The target is the bacterial [ribosomal protein bS18]-alanine N-acetyltransferase.

Target sequence: MIRRDMREVLDIEQEAFEFPWSDEDFTRCLRQRNCIGMVAEAGDSVVAFMIYELHRSRLHVLNFAVARSHRRYGIGTRMMEKLVGKLTPERRSRIVLEVRETNLPAQLFFRALGFRATSVLRDFYQDTTEDAYLMHYVSLGAAVGQPLPRRMAG

Starting nanobody, numbered sequentially: QVQLVESGGGLVQAGGSLRLSCAASGSDDSIYQMGWYRQAPGKQREVVATSNRTGRTNYADSVKGRFTISRDNDKNTVDLQMNNLKPEDTADYYCRAFTLDVNGNADDYWGQGTQVTVSS

Predicted complex (target, then binder):
Amino acid sequence: MIRRDMREVLDIEQEAFEFPWSDEDFTRCLRQRNCIGMVAEAGDSVVAFMIYELHRSRLHVLNFAVARSHRRYGIGTRMMEKLVGKLTPERRSRIVLEVRETNLPAQLFFRALGFRATSVLRDFYQDTTEDAYLMHYVSLGAAVGQPLPRRMAG
Amino acid sequence: QVQLVESGGGLVQAGGSLRLSCAASGSDDSIYQMGWYRQAPGKQREVVATSNRTGRTNYADSVKGRFTISRDNDKNTVDLQMNNLKPEDTADYYCRAFTLDVNGNADDYWGQGTQVTVSS
């Protein structure tokens, strides 16, 4: 993800979320060495993005969205599978993320990919005072060898 | 296991300033969000200000422009600078932290509270 991608990323963010990150929020995050931005492109256009942090033992997804026009093509699955491919049992063995309690489609999406909800964080989202589900994908030796759900291109 | 220790509360005249501080100890890599909440006698606890690990802040409308939250991720501390204090700011102030343990489970933790009293 480079600065040139930012306008398209912001458009996707604003389309996808009731309480979107600002340009400043993205910029502040991406200045940190452990914060990584990733995009998916269709042709010359950005159609999805993910922001994640590198920690000692985990990857932590901070923000993730696919453009509405491209949601039926499995782009979100492929981006998450790419992230899972970065895990190793000896170093970063898991992916962690938060999902709003009211966002059932996202919860089902991550569950189908092998994530499990492990905790409820009460009043985690300050804008709506709603809870978060903390979801984990754990790549122990056996789990790293298992394929994620595959999708046939439409 | 995380322990939160607040300090800096006290009695102050209206228009004055106070700085609250909260230090988290016990776990050093796992704190997502820290913040300040308050509870006046007979009222529900309410959010005052929060800061997440990327620096995104949120403030209650009643304190915007008067209070400033700051966070030091290296020391796991969060401070609340309270300026132009009003009698309605009188409350017990609590530090809160959302954490992630080594097993990937999240918890939240609350401090014991520090009293702020603003006299007219």

All structures and binding outcomes here are computational estimates, and none has been measured.

## Position 102

Q: The binder's Val102, in CDR3, has no steady target contact. What happens when it becomes Glu?

A: Predicted affinity rises, and this mutant becomes the working design. Glu102 hydrogen-bonds through its backbone to target Ser57. Its negative charge may also suit the target's nearby arginines.

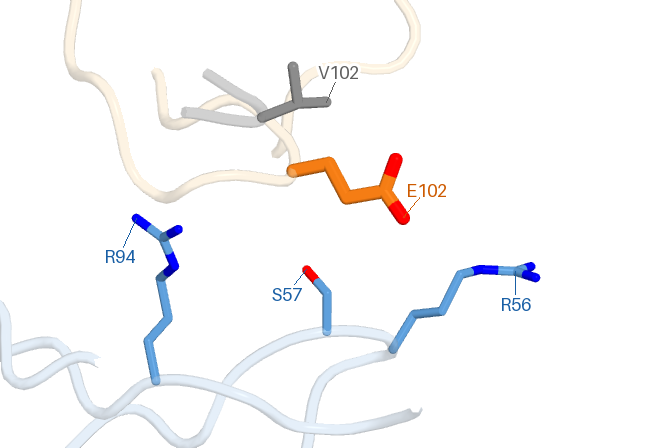
Val102 to Glu near target Arg56, Ser57 and Arg94, with the old side chain gray, the new orange and the target blue. Throughout, dashed lines are the polar contacts of just the one model drawn; a bond that most other predictions lack is treated as absent in the text.

## Positions 32 and 58

Q: Tyr32 in CDR1 packs against target Glu98, Leu121 and Phe124, while Asn58 in CDR2 grazes Gln126 and Asp127. How do Tyr32 to Met and Asn58 to Tyr fare?

A: The predicted gain is large, and both swaps stay. Met32 rests on target His60 and Leu121, Tyr58 covers Gln126 and Asp127, and the binder's Gln33 and Thr50 gain hydrogen bonds to Gln126. A flexible chain and a broad ring may fit these surfaces better, though their contributions cannot be separated.

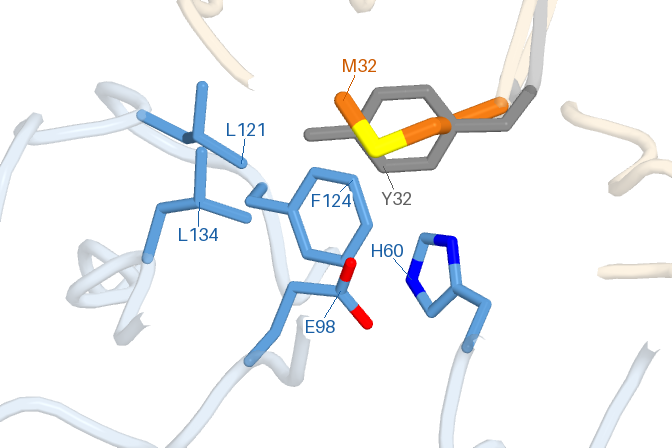
Tyr32 to Met among target His60, Glu98, Leu121, Phe124 and Leu134.

## Position 96

Q: Arg96 in CDR3 hydrogen-bonds to the backbone of target Arg122. What does Arg96 to Leu do?

A: The modelled interaction gets much weaker, so Arg stays. The binder docks differently, with Leu96 only brushing target Arg111. Leucine's side chain cannot hydrogen-bond, which probably removes an anchor.

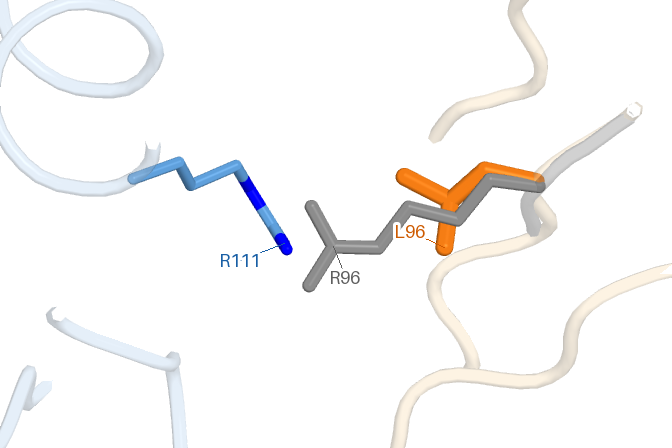
Arg96 to Leu near target Arg111, with the old binder overlaid on the mutant's pose.

## Position 50

Q: Thr50 in CDR2 packs against target Gln126 and hydrogen-bonds to it. What about Thr50 to Gln?

A: Predicted affinity falls, and the swap is dropped. Gln50 keeps the packing but loses the bond, perhaps because its polar group reaches too far.

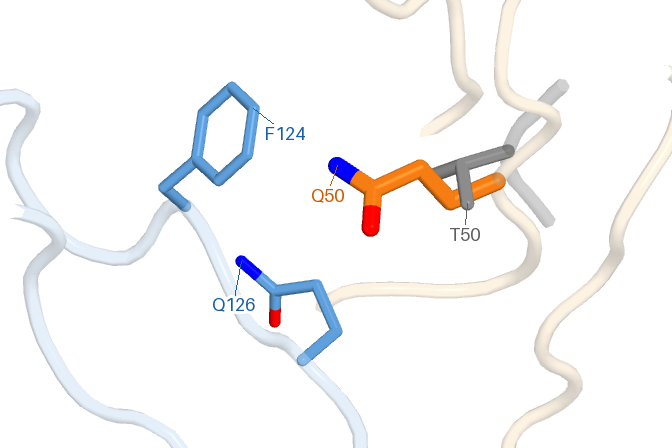
Thr50 to Gln beside target Phe124 and Gln126.

## Positions 53, 54 and 107

Q: Arg53 forms a salt bridge with target Glu53, Thr54 lies against Cys29, and Asp107 has no steady contact. What follows from Arg53 to Ser, Thr54 to Ile and Asp107 to Tyr?

A: The modelled interaction gets stronger, and all three enter the working design. Ile54 packs against target Trp21 and Cys29 and bonds through its backbone to Arg28, while the binder's Met32 reaches target Phe124. Ser53 makes little contact and Tyr107 nothing steady, so hydrophobic packing at 54 is a plausible explanation.

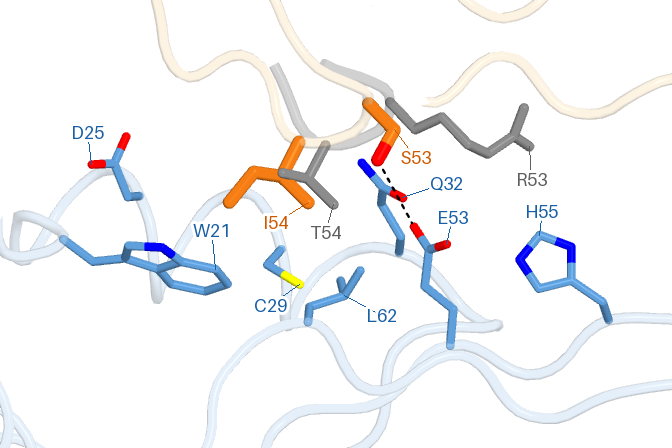
Thr54 to Ile and Arg53 to Ser near target Trp21, Cys29, Gln32 and Glu53.

## Position 54

Q: Ile54 now sits against target Trp21 and Cys29. How does Ile54 to Asp compare?

A: It brings a predicted loss, so Ile remains. Asp54 keeps the backbone bond to target Arg28 but loses the packing, and the binder's Arg56 loses its links to target Pro20 and Asp25. A charge seems ill suited to this nonpolar patch.

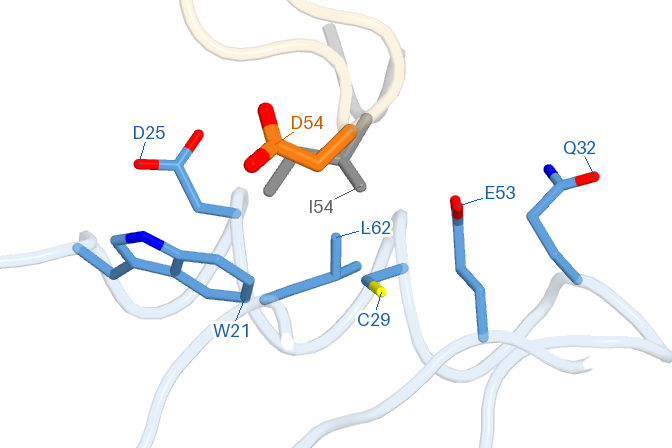
Ile54 to Asp near target Trp21, Asp25 and Cys29.

## Positions 30 and 50

Q: Ser30 hydrogen-bonds to target Arg58, and Thr50 to Gln126. What comes of Ser30 to Pro with Thr50 to Lys?

A: Predicted affinity falls sharply, and neither is kept. Pro30 has no steady contact. Lys50 forms a salt bridge with target Asp123, but the binder's Gln33 and Val47 let go of Gln126. The new bridge apparently cannot repay these losses.

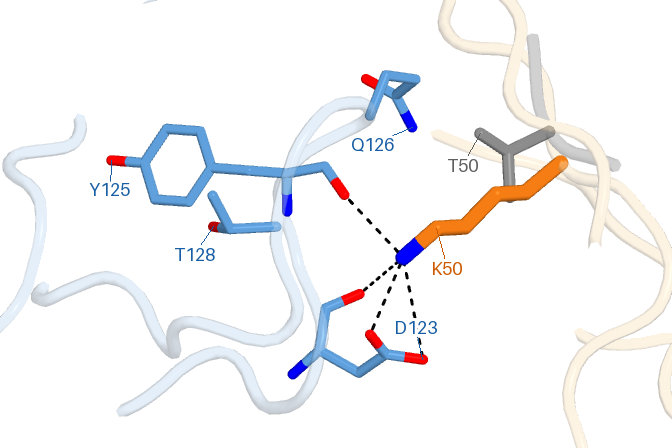
Thr50 to Lys near target Asp123, Tyr125 and Gln126.

## Positions 55 and 106

Q: Gly55 bonds through its backbone to target Arg28, and Ala106 skims Ser119, Leu121 and Leu134. What happens with Gly55 to Asp and Ala106 to Gln?

A: A large predicted loss rules the pair out. Asp55 touches target Arg28 without the backbone bond, Gln106 meets Leu121, and the binder's Met32 leaves target His60. Either site may need a small residue.

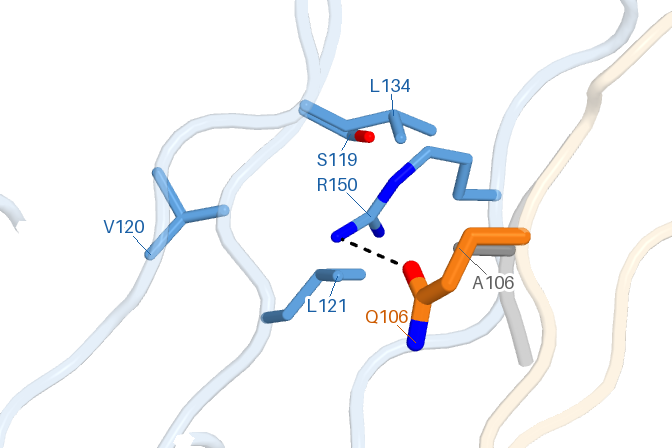
Ala106 to Gln near target Ser119, Leu121 and Leu134.

## Positions 56 and 58

Q: The binder's Arg56 bonds to the backbone of target Phe19 and Pro20, packs against Trp21 and forms a salt bridge with Asp25. Tyr58 covers target Gln126 and Asp127. What about Arg56 to Trp with Tyr58 to Ser?

A: The modelled interaction gets far weaker, and both are discarded. Each new residue only grazes the target. Trp lacks arginine's charge and Ser lacks tyrosine's surface, so both probably contribute.

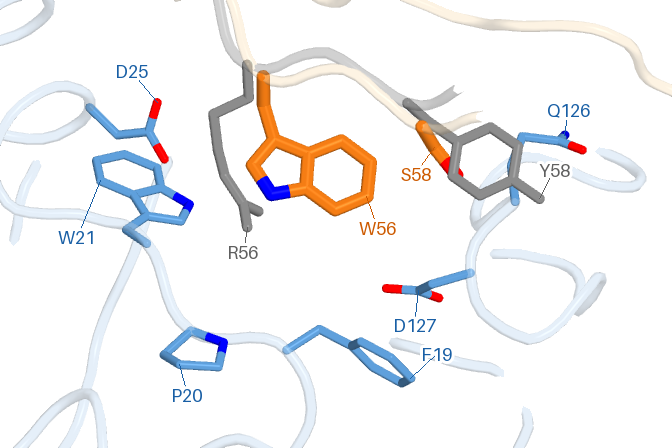
Arg56 to Trp and Tyr58 to Ser near target Pro20, Trp21, Asp25, Gln126 and Asp127.

## Position 32

Q: Met32 nestles against target His60, Leu121 and Phe124. How does Met32 to Phe fare?

A: Predicted affinity falls, so Met stays. Phe32 touches the same residues, but the binder's Gln33 and Thr50 lose their hydrogen bonds to target Gln126. These were also absent with Tyr32, suggesting that a rigid ring here disturbs them.

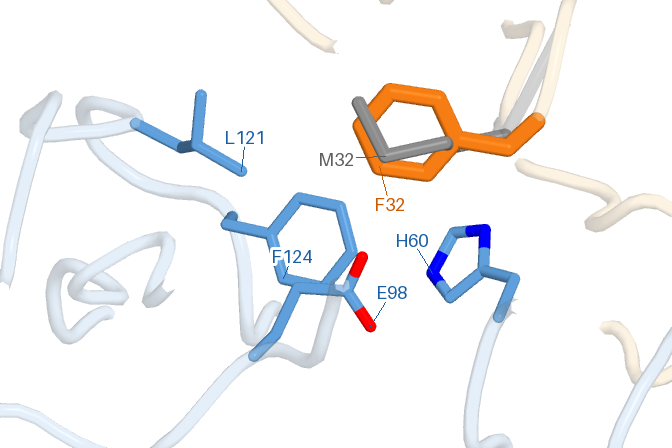
Met32 to Phe among target His60, Glu98, Leu121 and Phe124.

## Positions 30, 103 and 104

Q: Ser30 bonds to target Arg58, while the backbones of Asn103 and Gly104 bond to Arg94 and His136. What do Ser30 to Asp, Asn103 to Glu and Gly104 to Ser do?

A: Predicted affinity holds about level, and the working design stands. Both backbone bonds survive, Asp30 engages target His55 and Arg58, and Ser104 also bonds to Arg58. The binder's Met32 loses target Phe124, possibly offsetting these additions.

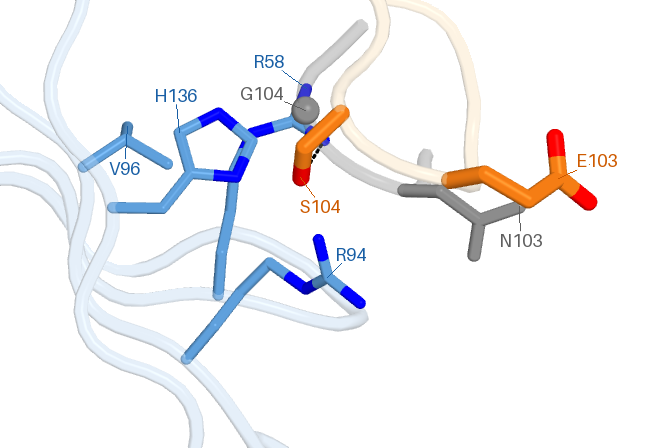
Gly104 to Ser and Asn103 to Glu near target Arg58, Arg94 and His136.

## Positions 96 and 106

Q: Arg96 holds the backbone of target Arg122, and Ala106 lightly touches the strands around Leu121. What follows from Arg96 to Gln and Ala106 to Leu?

A: The predicted loss is large, and neither swap is retained. The mutant has no reliable docked arrangement, so its contacts cannot be read. The result fits a need for Arg96, though crowding at 106 could contribute.

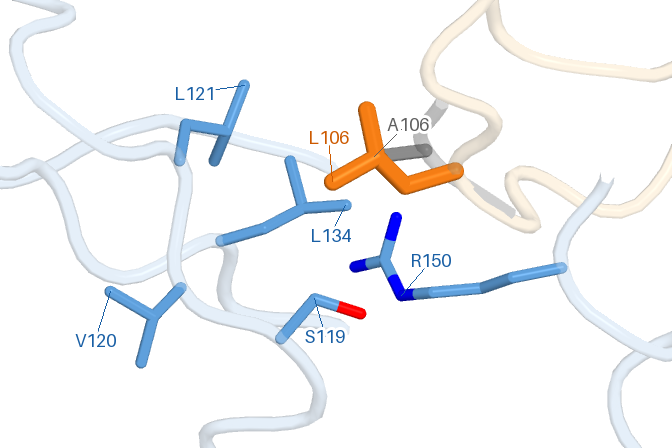
Ala106 to Leu near target Ser119, Leu121 and Leu134.

## Positions 30, 102 and 103

Q: Ser30 bonds to target Arg58, Glu102 now just brushes Arg56 through Arg58, and Asn103 bonds to Arg94. What about Ser30 to Asp, Glu102 to Val and Asn103 to Gly?

A: The modelled interaction gets weaker, and the mutant is set aside. Asp30 engages target His55 and Arg58, and Val102 and Gly103 make backbone bonds to Ser57 and Arg94. However, the binder's Gln33 and Thr50 lose their bonds to target Gln126. That loss, or removing the charge at 102, may be responsible.

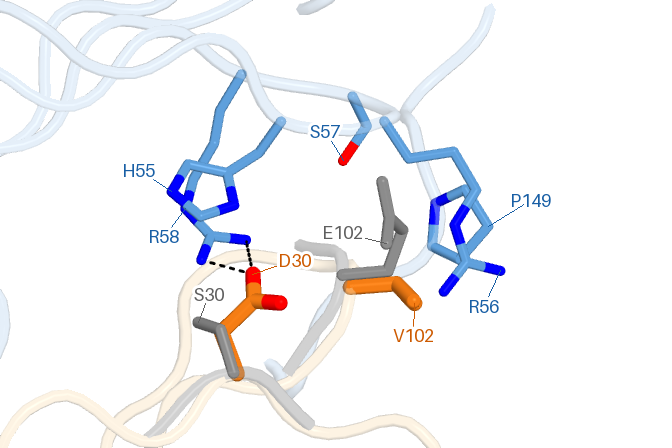
Glu102 to Val and Ser30 to Asp near target His55, Ser57 and Arg58.

## Position 103

Q: Asn103 reaches target Arg94 through its backbone. What does Asn103 to Asp do alone?

A: Predicted affinity is essentially unchanged, and Asn stays. The bond persists, presumably because it does not involve the side chain.

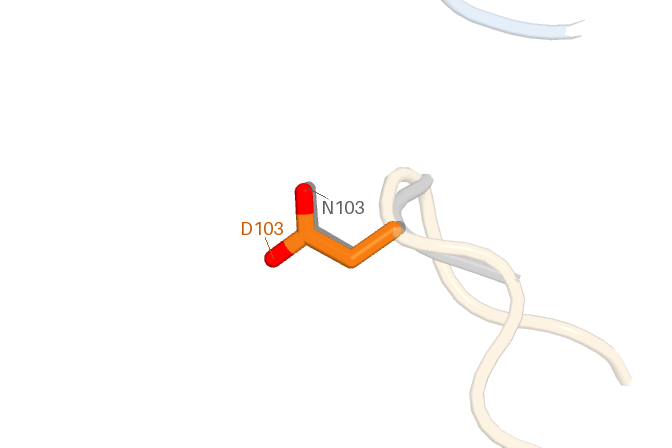
Asn103 to Asp, with no target residue close enough to be drawn.

## Positions 53 and 98

Q: Ser53 grazes target Gln32 and Glu53, and Phe98 packs against Leu121 and Phe124. How do Ser53 to His and Phe98 to Leu fare?

A: There is no clear predicted gain or loss, so neither is adopted. His53 hydrogen-bonds to target Glu53, and new bonds form to Asp123 and Arg58. Leu98 loses target Leu121, while Met32 loses both Leu121 and Phe124. Polar gains may balance the lost packing.

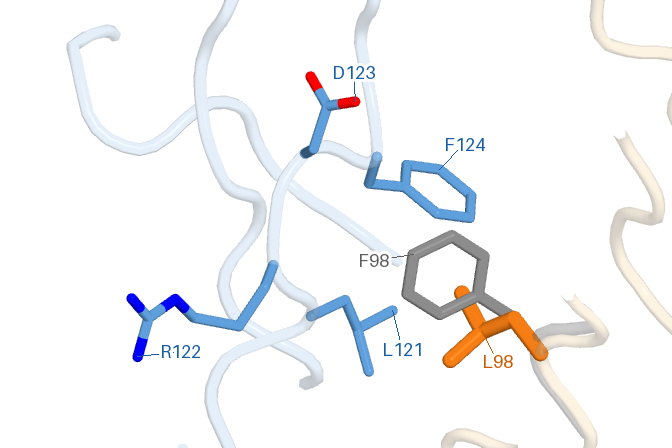
Phe98 to Leu near target Leu121, Asp123 and Phe124.

## Positions 30, 54 and 98

Q: Ser30 bonds to target Arg58, Ile54 packs against Trp21 and Cys29, and Phe98 against Leu121 and Phe124. What comes of Ser30 to Asp, Ile54 to Thr and Phe98 to Leu?

A: Predicted affinity falls, leaving the working design in place. Asp30 gains a salt bridge to target Arg58, but Thr54 loses Trp21 and Leu98 loses Leu121. Reduced hydrophobic contact is the likely cost.

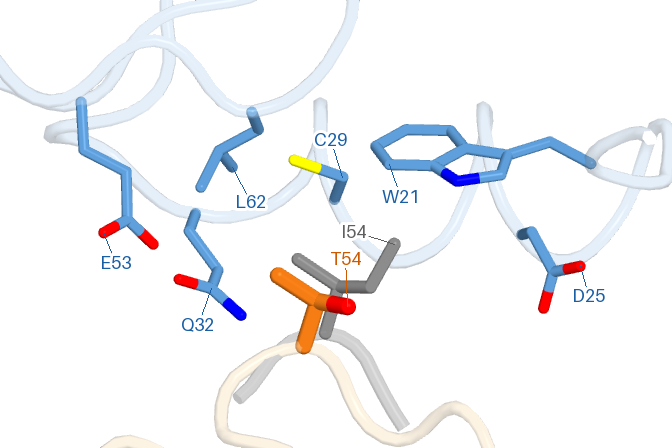
Ile54 to Thr near target Trp21, Asp25 and Cys29.

## Positions 56, 103 and 104

Q: The binder's Arg56 grips target Phe19 through Trp21 and Asp25, while Asn103 and Gly104 bond to Arg94 and His136. What about Arg56 to Gly, Asn103 to Phe and Gly104 to Leu?

A: The modelled interaction gets much weaker, and none is kept. Gly56 and Phe103 hardly meet the target, and Leu104 packs against Arg94 and His136 without its backbone bond. The added bulk probably cannot replace so many polar links.

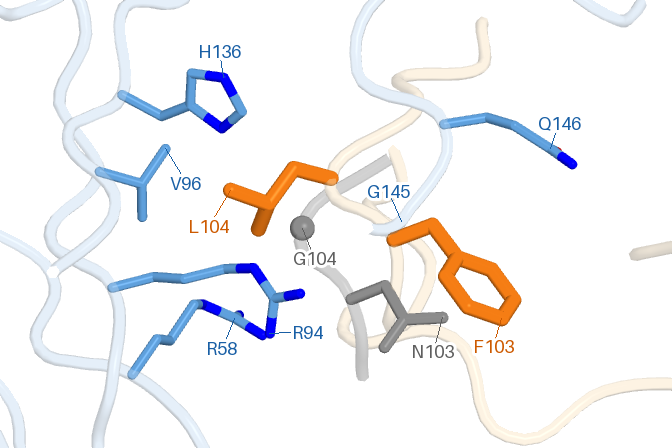
Gly104 to Leu and Asn103 to Phe near target Arg94, Val96 and His136.

## What the predictions favor

The best design carries Tyr32 to Met, Arg53 to Ser, Thr54 to Ile, Asn58 to Tyr, Val102 to Glu and Asp107 to Tyr. Its modelled interaction is far stronger than at the start, and its interface is confidently predicted.

Final sequence: QVQLVESGGGLVQAGGSLRLSCAASGSDDSIMQMGWYRQAPGKQREVVATSNSIGRTYYADSVKGRFTISRDNDKNTVDLQMNNLKPEDTADYYCRAFTLDENGNAYDYWGQGTQVTVSS

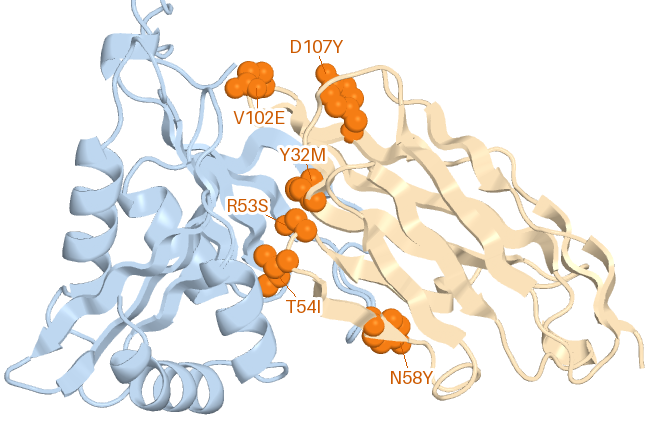
The final complex, with the target pale blue, the binder pale orange and the changed side chains as orange spheres.

The predictions favor hydrophobic side chains at two patches: the binder's Ile54 against target Trp21 and Cys29, and its flexible Met32, alongside Phe98, against target Leu121 and Phe124. Target Gln126 appears best served by hydrogen bonds from Gln33 and the short Thr50, with Tyr58 packed against it.

They also favor keeping the binder's Arg96 for the backbone of target Arg122, and its Arg56 for target Asp25 and the nearby loop. Glu is preferred to Val at binder position 102, while 103 tolerates Asn or Asp.

They disfavor losing either arginine, an aromatic ring at 32, longer side chains at 50 and an acid at 54. Bulk at 55, 104 or 106 is also suspect, though it was tested only alongside other swaps.